The target was a DUF5678 domain-containing protein from Bacteria candidate phyla.

Target sequence: MSHLTDGDRNKLADVLYDKYGKPLEKEHWGEFVAISPKGKSIVAPTLLEAMRKATAKFGRGNFLFKVGPRVVGTAL

Starting minibinder sequence: MLDVVINSARTIKEGGEYVLRVDALLRKDGFFIKADLRLKTKKGRPVTKAVVRRAVMAFLRTQELDSGVRMRFKALQ

Structure prediction before any mutation:
Amino acid sequence: MSHLTDGDRNKLADVLYDKYGKPLEKEHWGEFVAISPKGKSIVAPTLLEAMRKATAKFGRGNFLFKVGPRVVGTAL
Amino acid sequence: MLDVVINSARTIKEGGEYVLRVDALLRKDGFFIKADLRLKTKKGRPVTKAVVRRAVMAFLRTQELDSGVRMRFKALQ
């Protein structure tokens, strides 16, 4: 029986993005990607849509990222 | 309910601008959402929980995830 710390989850997130998210950057820049722990991925134009699709196909436990640059804005 | 853990928040200088960088991990409905926010700010502006909370909530609003939020802070600059 195993479990992950927040730090372990952050490391796993980095690994999954590097392997499955980076290849999407050319064609899906600015979209959102859900990546399962097994490496399956689904892209969508919004975070909520990516969540909905990933839940339907992969179940729970998936990671979500914005493809491409970090979220950028202005502090209010 | 959305759980948000702020891992770090600090002001950095990038390309001649001051940027508030917020590193957060969010949890909702069995998802882990990695958020690396970079928000324009000013030199000397205090990095407080209120400032960080407003920035994160603004992001969450754009994603329609801004209700039922519980936020916890691990570290601030």
């Amino acid at each position: 029986m195993s479990h992950l710390t927040d730090g372990d989850r952050n490391k796993l997130a980095d690994v999954l993005y590097d392997k499955y998210g980076k290849p999407l950057e050319k064609e899906h820049w600015g979209e959102f990607v859900a990546i399962s722990p097994k490496g399956k991925s689904i892209v969508a134009p919004t975070l909520l849509e990516a969540m909905r699709k990933a839940t339907a196909k992969f179940g729970r436990g998936n990671f979500l990222f914005k493809v491409g640059p970090r979220v950028v804005g202005t502090a209010l | 309910m959305l759980d948000v853990v702020i891992n770090s928040a600090r002001t950095i200088k990038e390309g001649g601008e001051y940027v508030l960088r917020v590193d957060a991990l969010l949890r909702k409905d069995g998802f882990f959402i990695k958020a690396d926010l970079r928000l324009k700010t000013k030199k000397g502006r205090p990095v407080t929980k209120a400032v960080v909370r407003r920035a994160v909530m603004a992001f969450l609003r754009t994603q329609e995830l801004d209700s039922g939020v519980r936020m916890r802070f691990k570290a601030l600059q």

All structures and effects on binding described here were computed rather than measured.

The first design, K28->R + A58->E, in the binder's second strand and helix, was superior to the starting sequence by the score and became the parent. K28 had rested against target M51, whereas neither new residue held a steady contact. Binder L25 gained target R9 and binder F31 lost target A54 and N62, but these shifts did not explain the improvement.

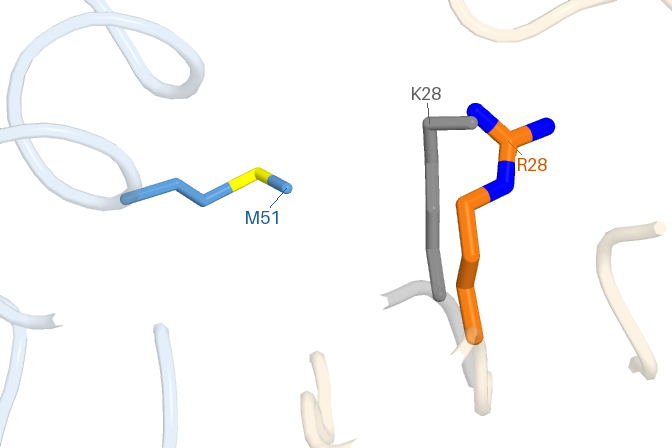
K28->R beside target M51, with the old side chain in gray, the new in orange and the target in blue. The close-ups each come from a single predicted structure, whose polar contacts are dashed; the description keeps to bonds found in a majority of the models.

K40->P, in the third strand, was predicted to be damaging and was discarded. The K40 backbone had hydrogen-bonded to target G73 and A75; proline only grazed A75, and binder L39 lost target T74 and A75. Lacking an amide hydrogen, proline probably broke the strand pairing without offering anything in return.

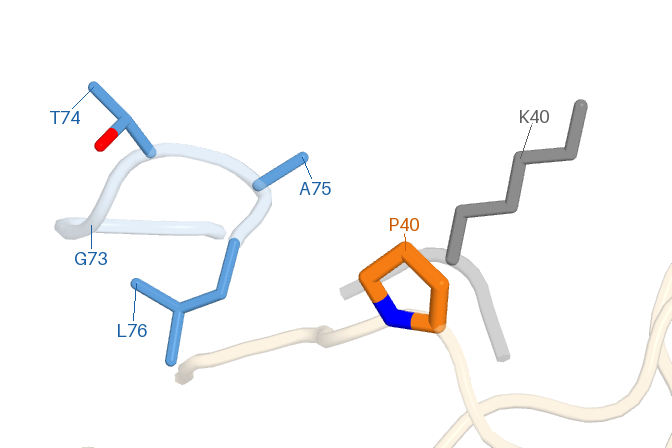
K40->P beside target G73 to L76.

L25->Y, in the second strand, was inferior to the parent. Leucine had lain against target R9, while tyrosine hydrogen-bonded to target D6. The bond from binder N7 to target N10 also disappeared, so the new interaction may not have repaid those it displaced.

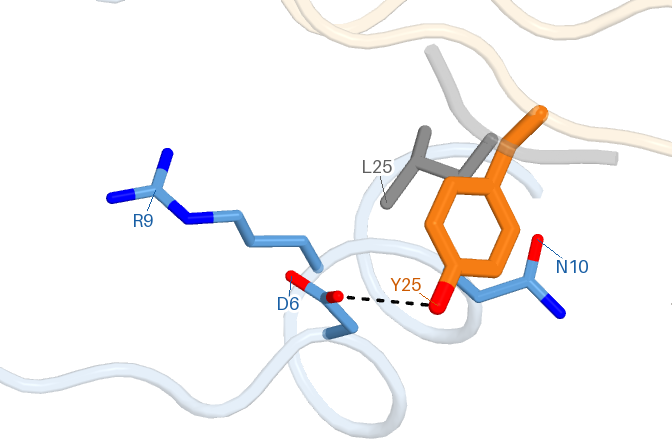
L25->Y near target D6, R9 and N10.

L39->T + K40->Q + F59->V was predicted to be severely damaging. In the third strand, the packing of position 39 against target G73 to A75 faded, as did the backbone bonds of position 40. In the helix, valine lost phenylalanine's contact with target V71. The grip on the target's C-terminal segment apparently loosened, though no single change could be blamed.

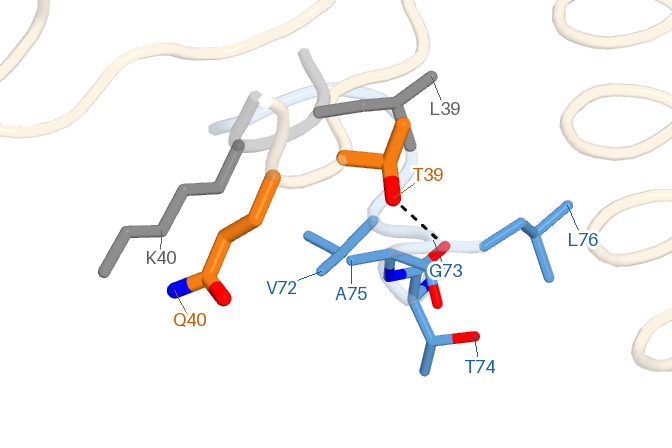
L39->T + K40->Q along target V72 to L76.

F31->H, in the third strand, was superior by the score and was carried forward. Histidine kept phenylalanine's contacts with target M51 and L64, reached target A54 and R60, and hydrogen-bonded to target T55 and N62, including the latter's backbone. A ring bearing polar nitrogens seemed to suit this partly hydrophobic, partly polar site.

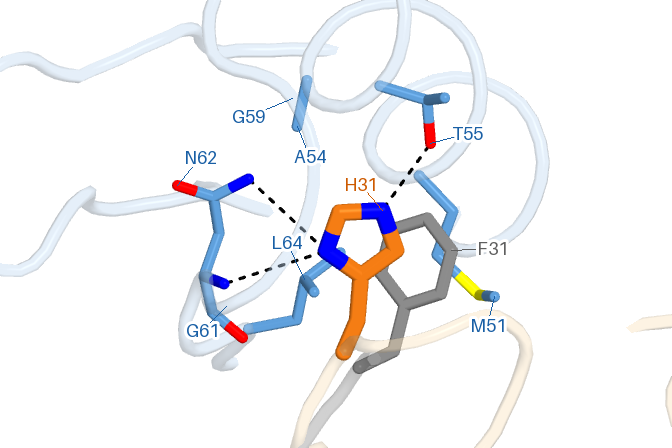
F31->H among target M51, A54, T55, N62 and L64.

F32->Y + R38->D, in the same strand, was predicted to be advantageous and gave the next parent. Tyrosine retained the packing against target R9 and F63 and added a hydrogen bond to R9. Aspartate replaced a positive charge close to target R70 with a salt bridge, preserving the backbone pairing with target V71 and G73. Either change, or both, could have supplied the gain.

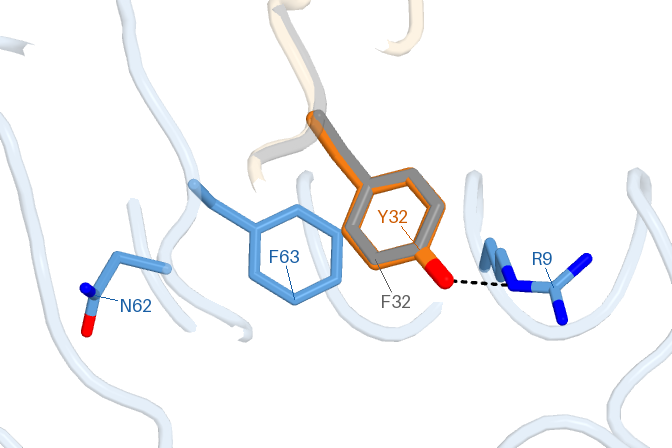
F32->Y beside target R9, N62 and F63.

Y32->W + Q63->L + L65->M was predicted to be tolerated but no better, so the parent stood. Tryptophan gave up the hydrogen bond to target R9 and reached target G61. In the helix, L63 lost glutamine's bond to the backbone of target L47, while M65, in a loop, still touched that residue. New contacts elsewhere may have offset the losses.

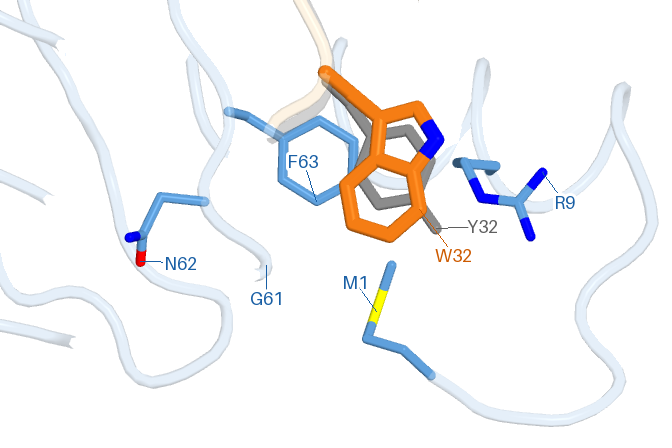
Y32->W near target R9, G61, N62 and F63.

The score placed I6->V + L39->S + A55->V above the parent, and all three changes were kept. Binder V6, in the first strand, made no steady contact. S39 exchanged leucine's contacts with target G73 to A75 for target L76, which binder V55 and L20 also met, and binder E58 bonded to the backbone of target T74. The target's tail apparently settled into a new arrangement that compensated for losing the backbone bonds of binder K40.

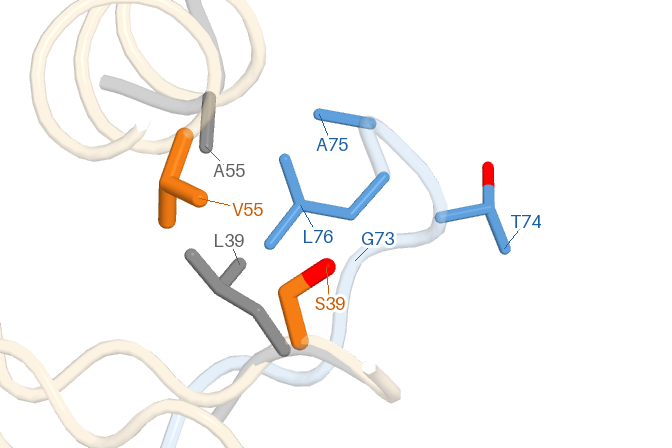
L39->S + A55->V beside target G73 to L76.

H31->M + Y32->F + R72->M was far inferior. M31 still touched target M51 and L64 but lacked the hydrogen bonds to T55 and N62; F32 lost the bond to target R9; and M72, in the fourth strand, lost a salt bridge to target D6. Removing these polar interactions together probably caused the decline.

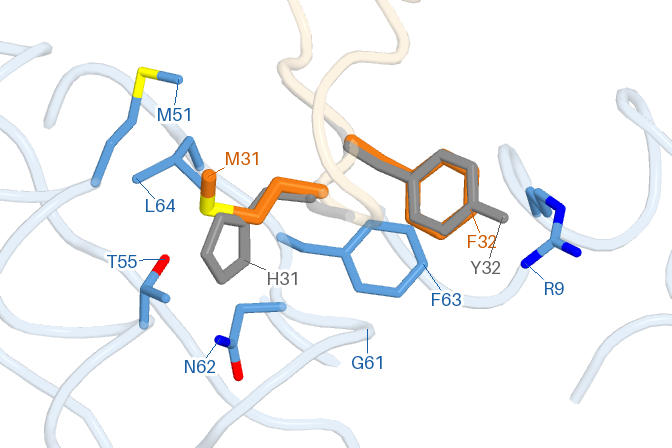
H31->M + Y32->F near target R9, M51, T55 and N62.

R28->F + K40->P + E64->K was predicted to be damaging. F28 lay against target M51 as arginine had, and binder positions 40 and 64, the latter in a loop, only brushed the target before and after. Binder Y32 lost its hydrogen bond to target R9, but the local contacts offered little explanation.

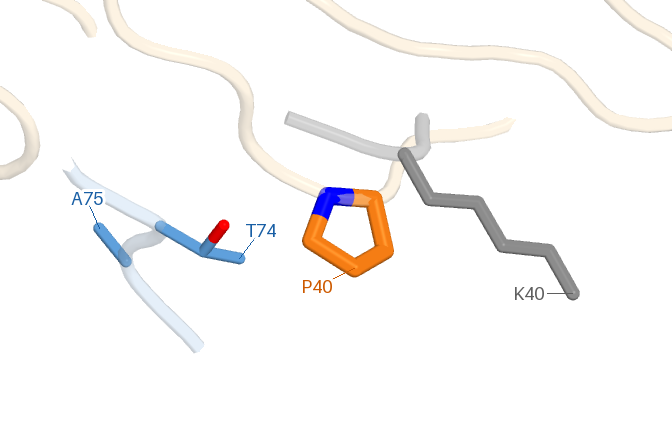
K40->P beside target T74 and A75.

R28->F alone was also inferior to the parent. Contact with target M51 persisted, yet the hydrogen bonds from binder Y32 to target R9 and from binder E58 to target T74 vanished. The harm therefore seemed indirect, and this change may have contributed to the preceding result.

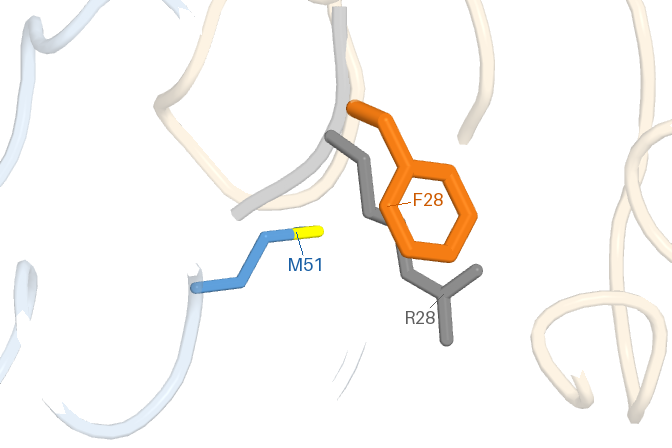
R28->F beside target M51.

H31->Y + D36->Q + E58->I was inferior by the score. Like methionine, tyrosine kept target M51 and L64 without bonding to T55 or N62, perhaps because its hydroxyl could not sit where histidine's nitrogens had. I58 lost glutamate's bonds to target T74, while Q36 preserved the contacts with target R70 and V71, making it the least likely cause.

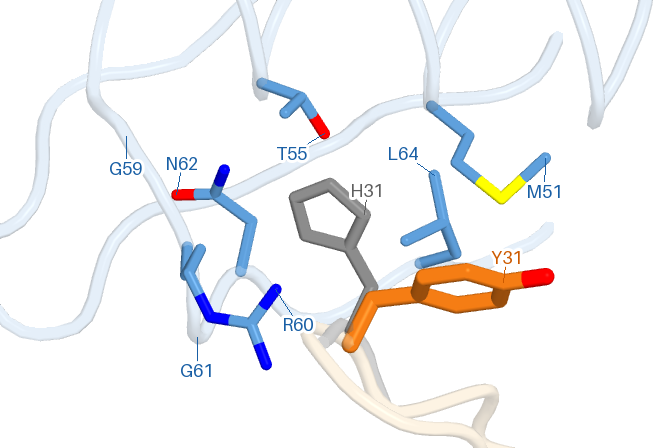
H31->Y among target M51, T55, N62 and L64.

For R21->K + I33->V + E58->R, the predicted effect was damaging. K21, in the second strand, remained a positive charge near target R70 but no longer leaned on it. V33, in the third, kept target L47 and traded M51 for L64. R58 still bonded to target T74, but its backbone partner became A75. Binder L20 and S39 both lost target L76, suggesting a less well seated tail.

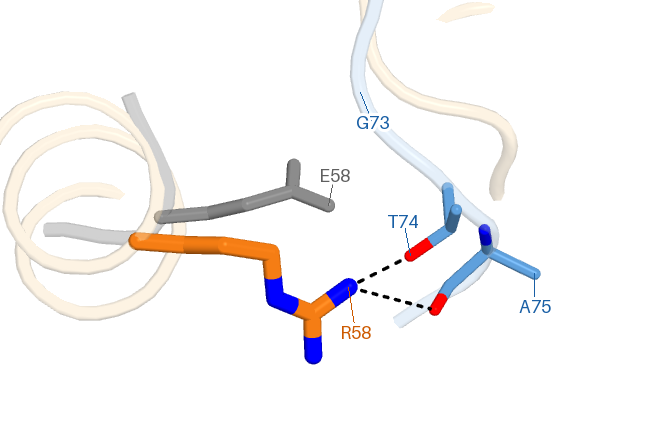
E58->R near target G73, T74 and A75.

Y32->L + I33->T + L65->S was far inferior, and the binder could not be placed reliably on the target. In the parent, Y32 had engaged target R9 and F63, while I33 and L65 together covered target L47, L48 and M51. Losing the ring while making both hydrophobic residues polar plausibly undermined the interface.

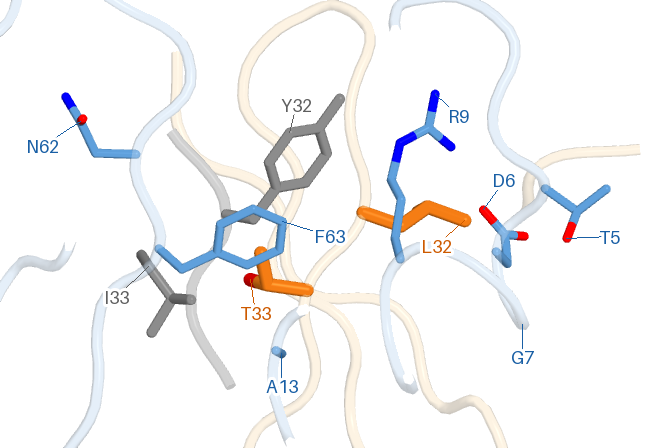
Y32->L + I33->T, laid onto the parent's pose, near target R9, N62 and F63.

S39->V + T41->V + V55->I was predicted to be damaging. V39 met target G73 and A75 instead of L76, and V41, in a loop, made no steady contact. Although I55 still reached target L76, binder L20 lost it, and binder E58 lost its bond to the backbone of target T74. The added bulk may have disturbed the tail's arrangement.

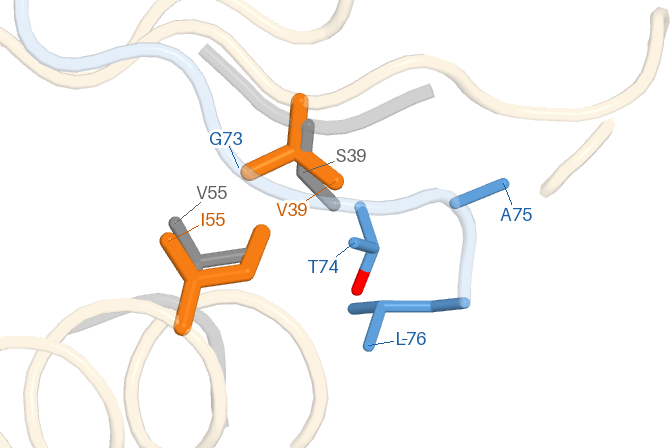
S39->V + V55->I beside target G73 to L76.

G30->Q + L37->P + R45->S proved greatly inferior by the score, and the binder shifted on the target. In the loops, Q30 kept the backbone bond to target G61, but S45 lost arginine's contact with target L76. P37 lost both leucine's contact with target V71 and its backbone bond to target R70. Proline within the third strand was a plausible cause, though it was not tested alone.

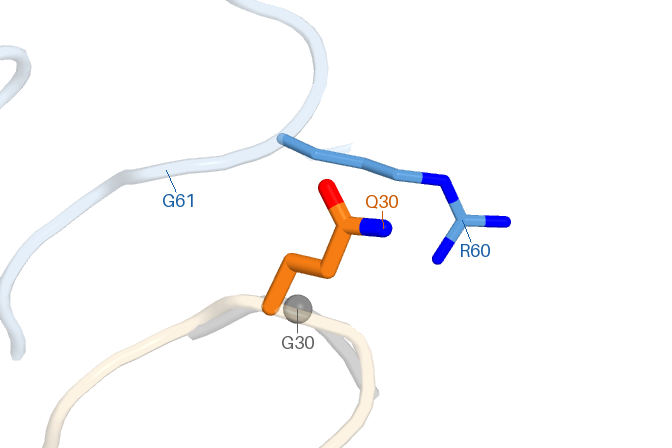
G30->Q beside target R60 and G61.

T11->I, in the first strand, was predicted to be neutral and was not retained. Neither side chain made a steady contact with the target, consistent with a position outside the interface.

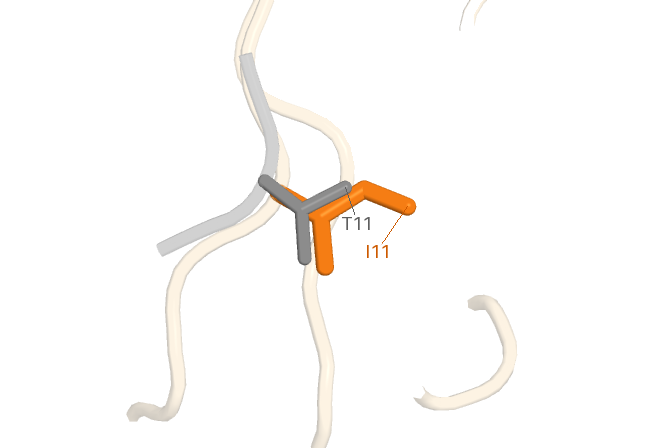
T11->I, with no target residue close enough to be drawn.

The best design overall was the eighth, which carried I6->V + K28->R + F31->H + F32->Y + R38->D + L39->S + A55->V + A58->E. It was far superior to the start by the score, and its interface was predicted with confidence.

Final sequence: MLDVVVNSARTIKEGGEYVLRVDALLRRDGHYIKADLDSKTKKGRPVTKAVVRRVVMEFLRTQELDSGVRMRFKALQ

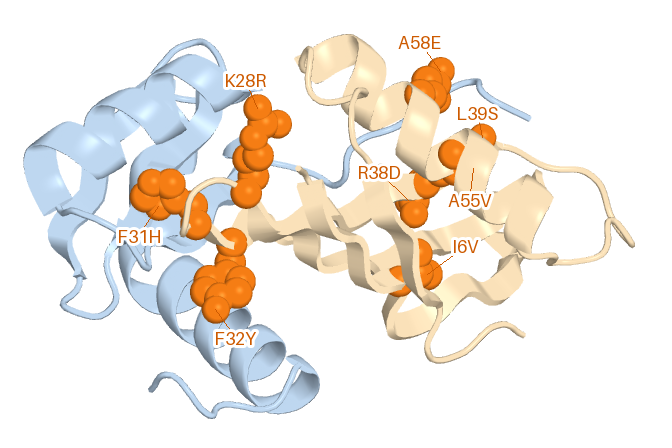
The final complex, with the target in pale blue, the binder in pale orange and side chains that differ from the start as orange spheres.

Taken together, the predictions favored a binder whose residues 30 to 38 paired through the backbone with target G61, N62, L64, V71 and G73. The clearest side-chain preference was histidine at binder position 31, which combined packing with hydrogen bonds to target T55 and N62. The others rested on combined changes: an aromatic residue, preferably tyrosine, at 32 against target R9 and F63; aspartate at 38 opposite target R70; and hydrophobic residues at 33 and 65 over target L47, L48 and M51, and at 37 and 59 against target V71. The target's tail was best accommodated by a small serine at 39 and valine at 55 around its L76, with glutamate at 58 bonding to its T74.

The predictions disfavored tyrosine at binder position 25 and phenylalanine at 28, along with designs that put proline in the pairing strand, gave up the hydrogen bonds of position 31, or set small polar side chains against the target's hydrophobic patch.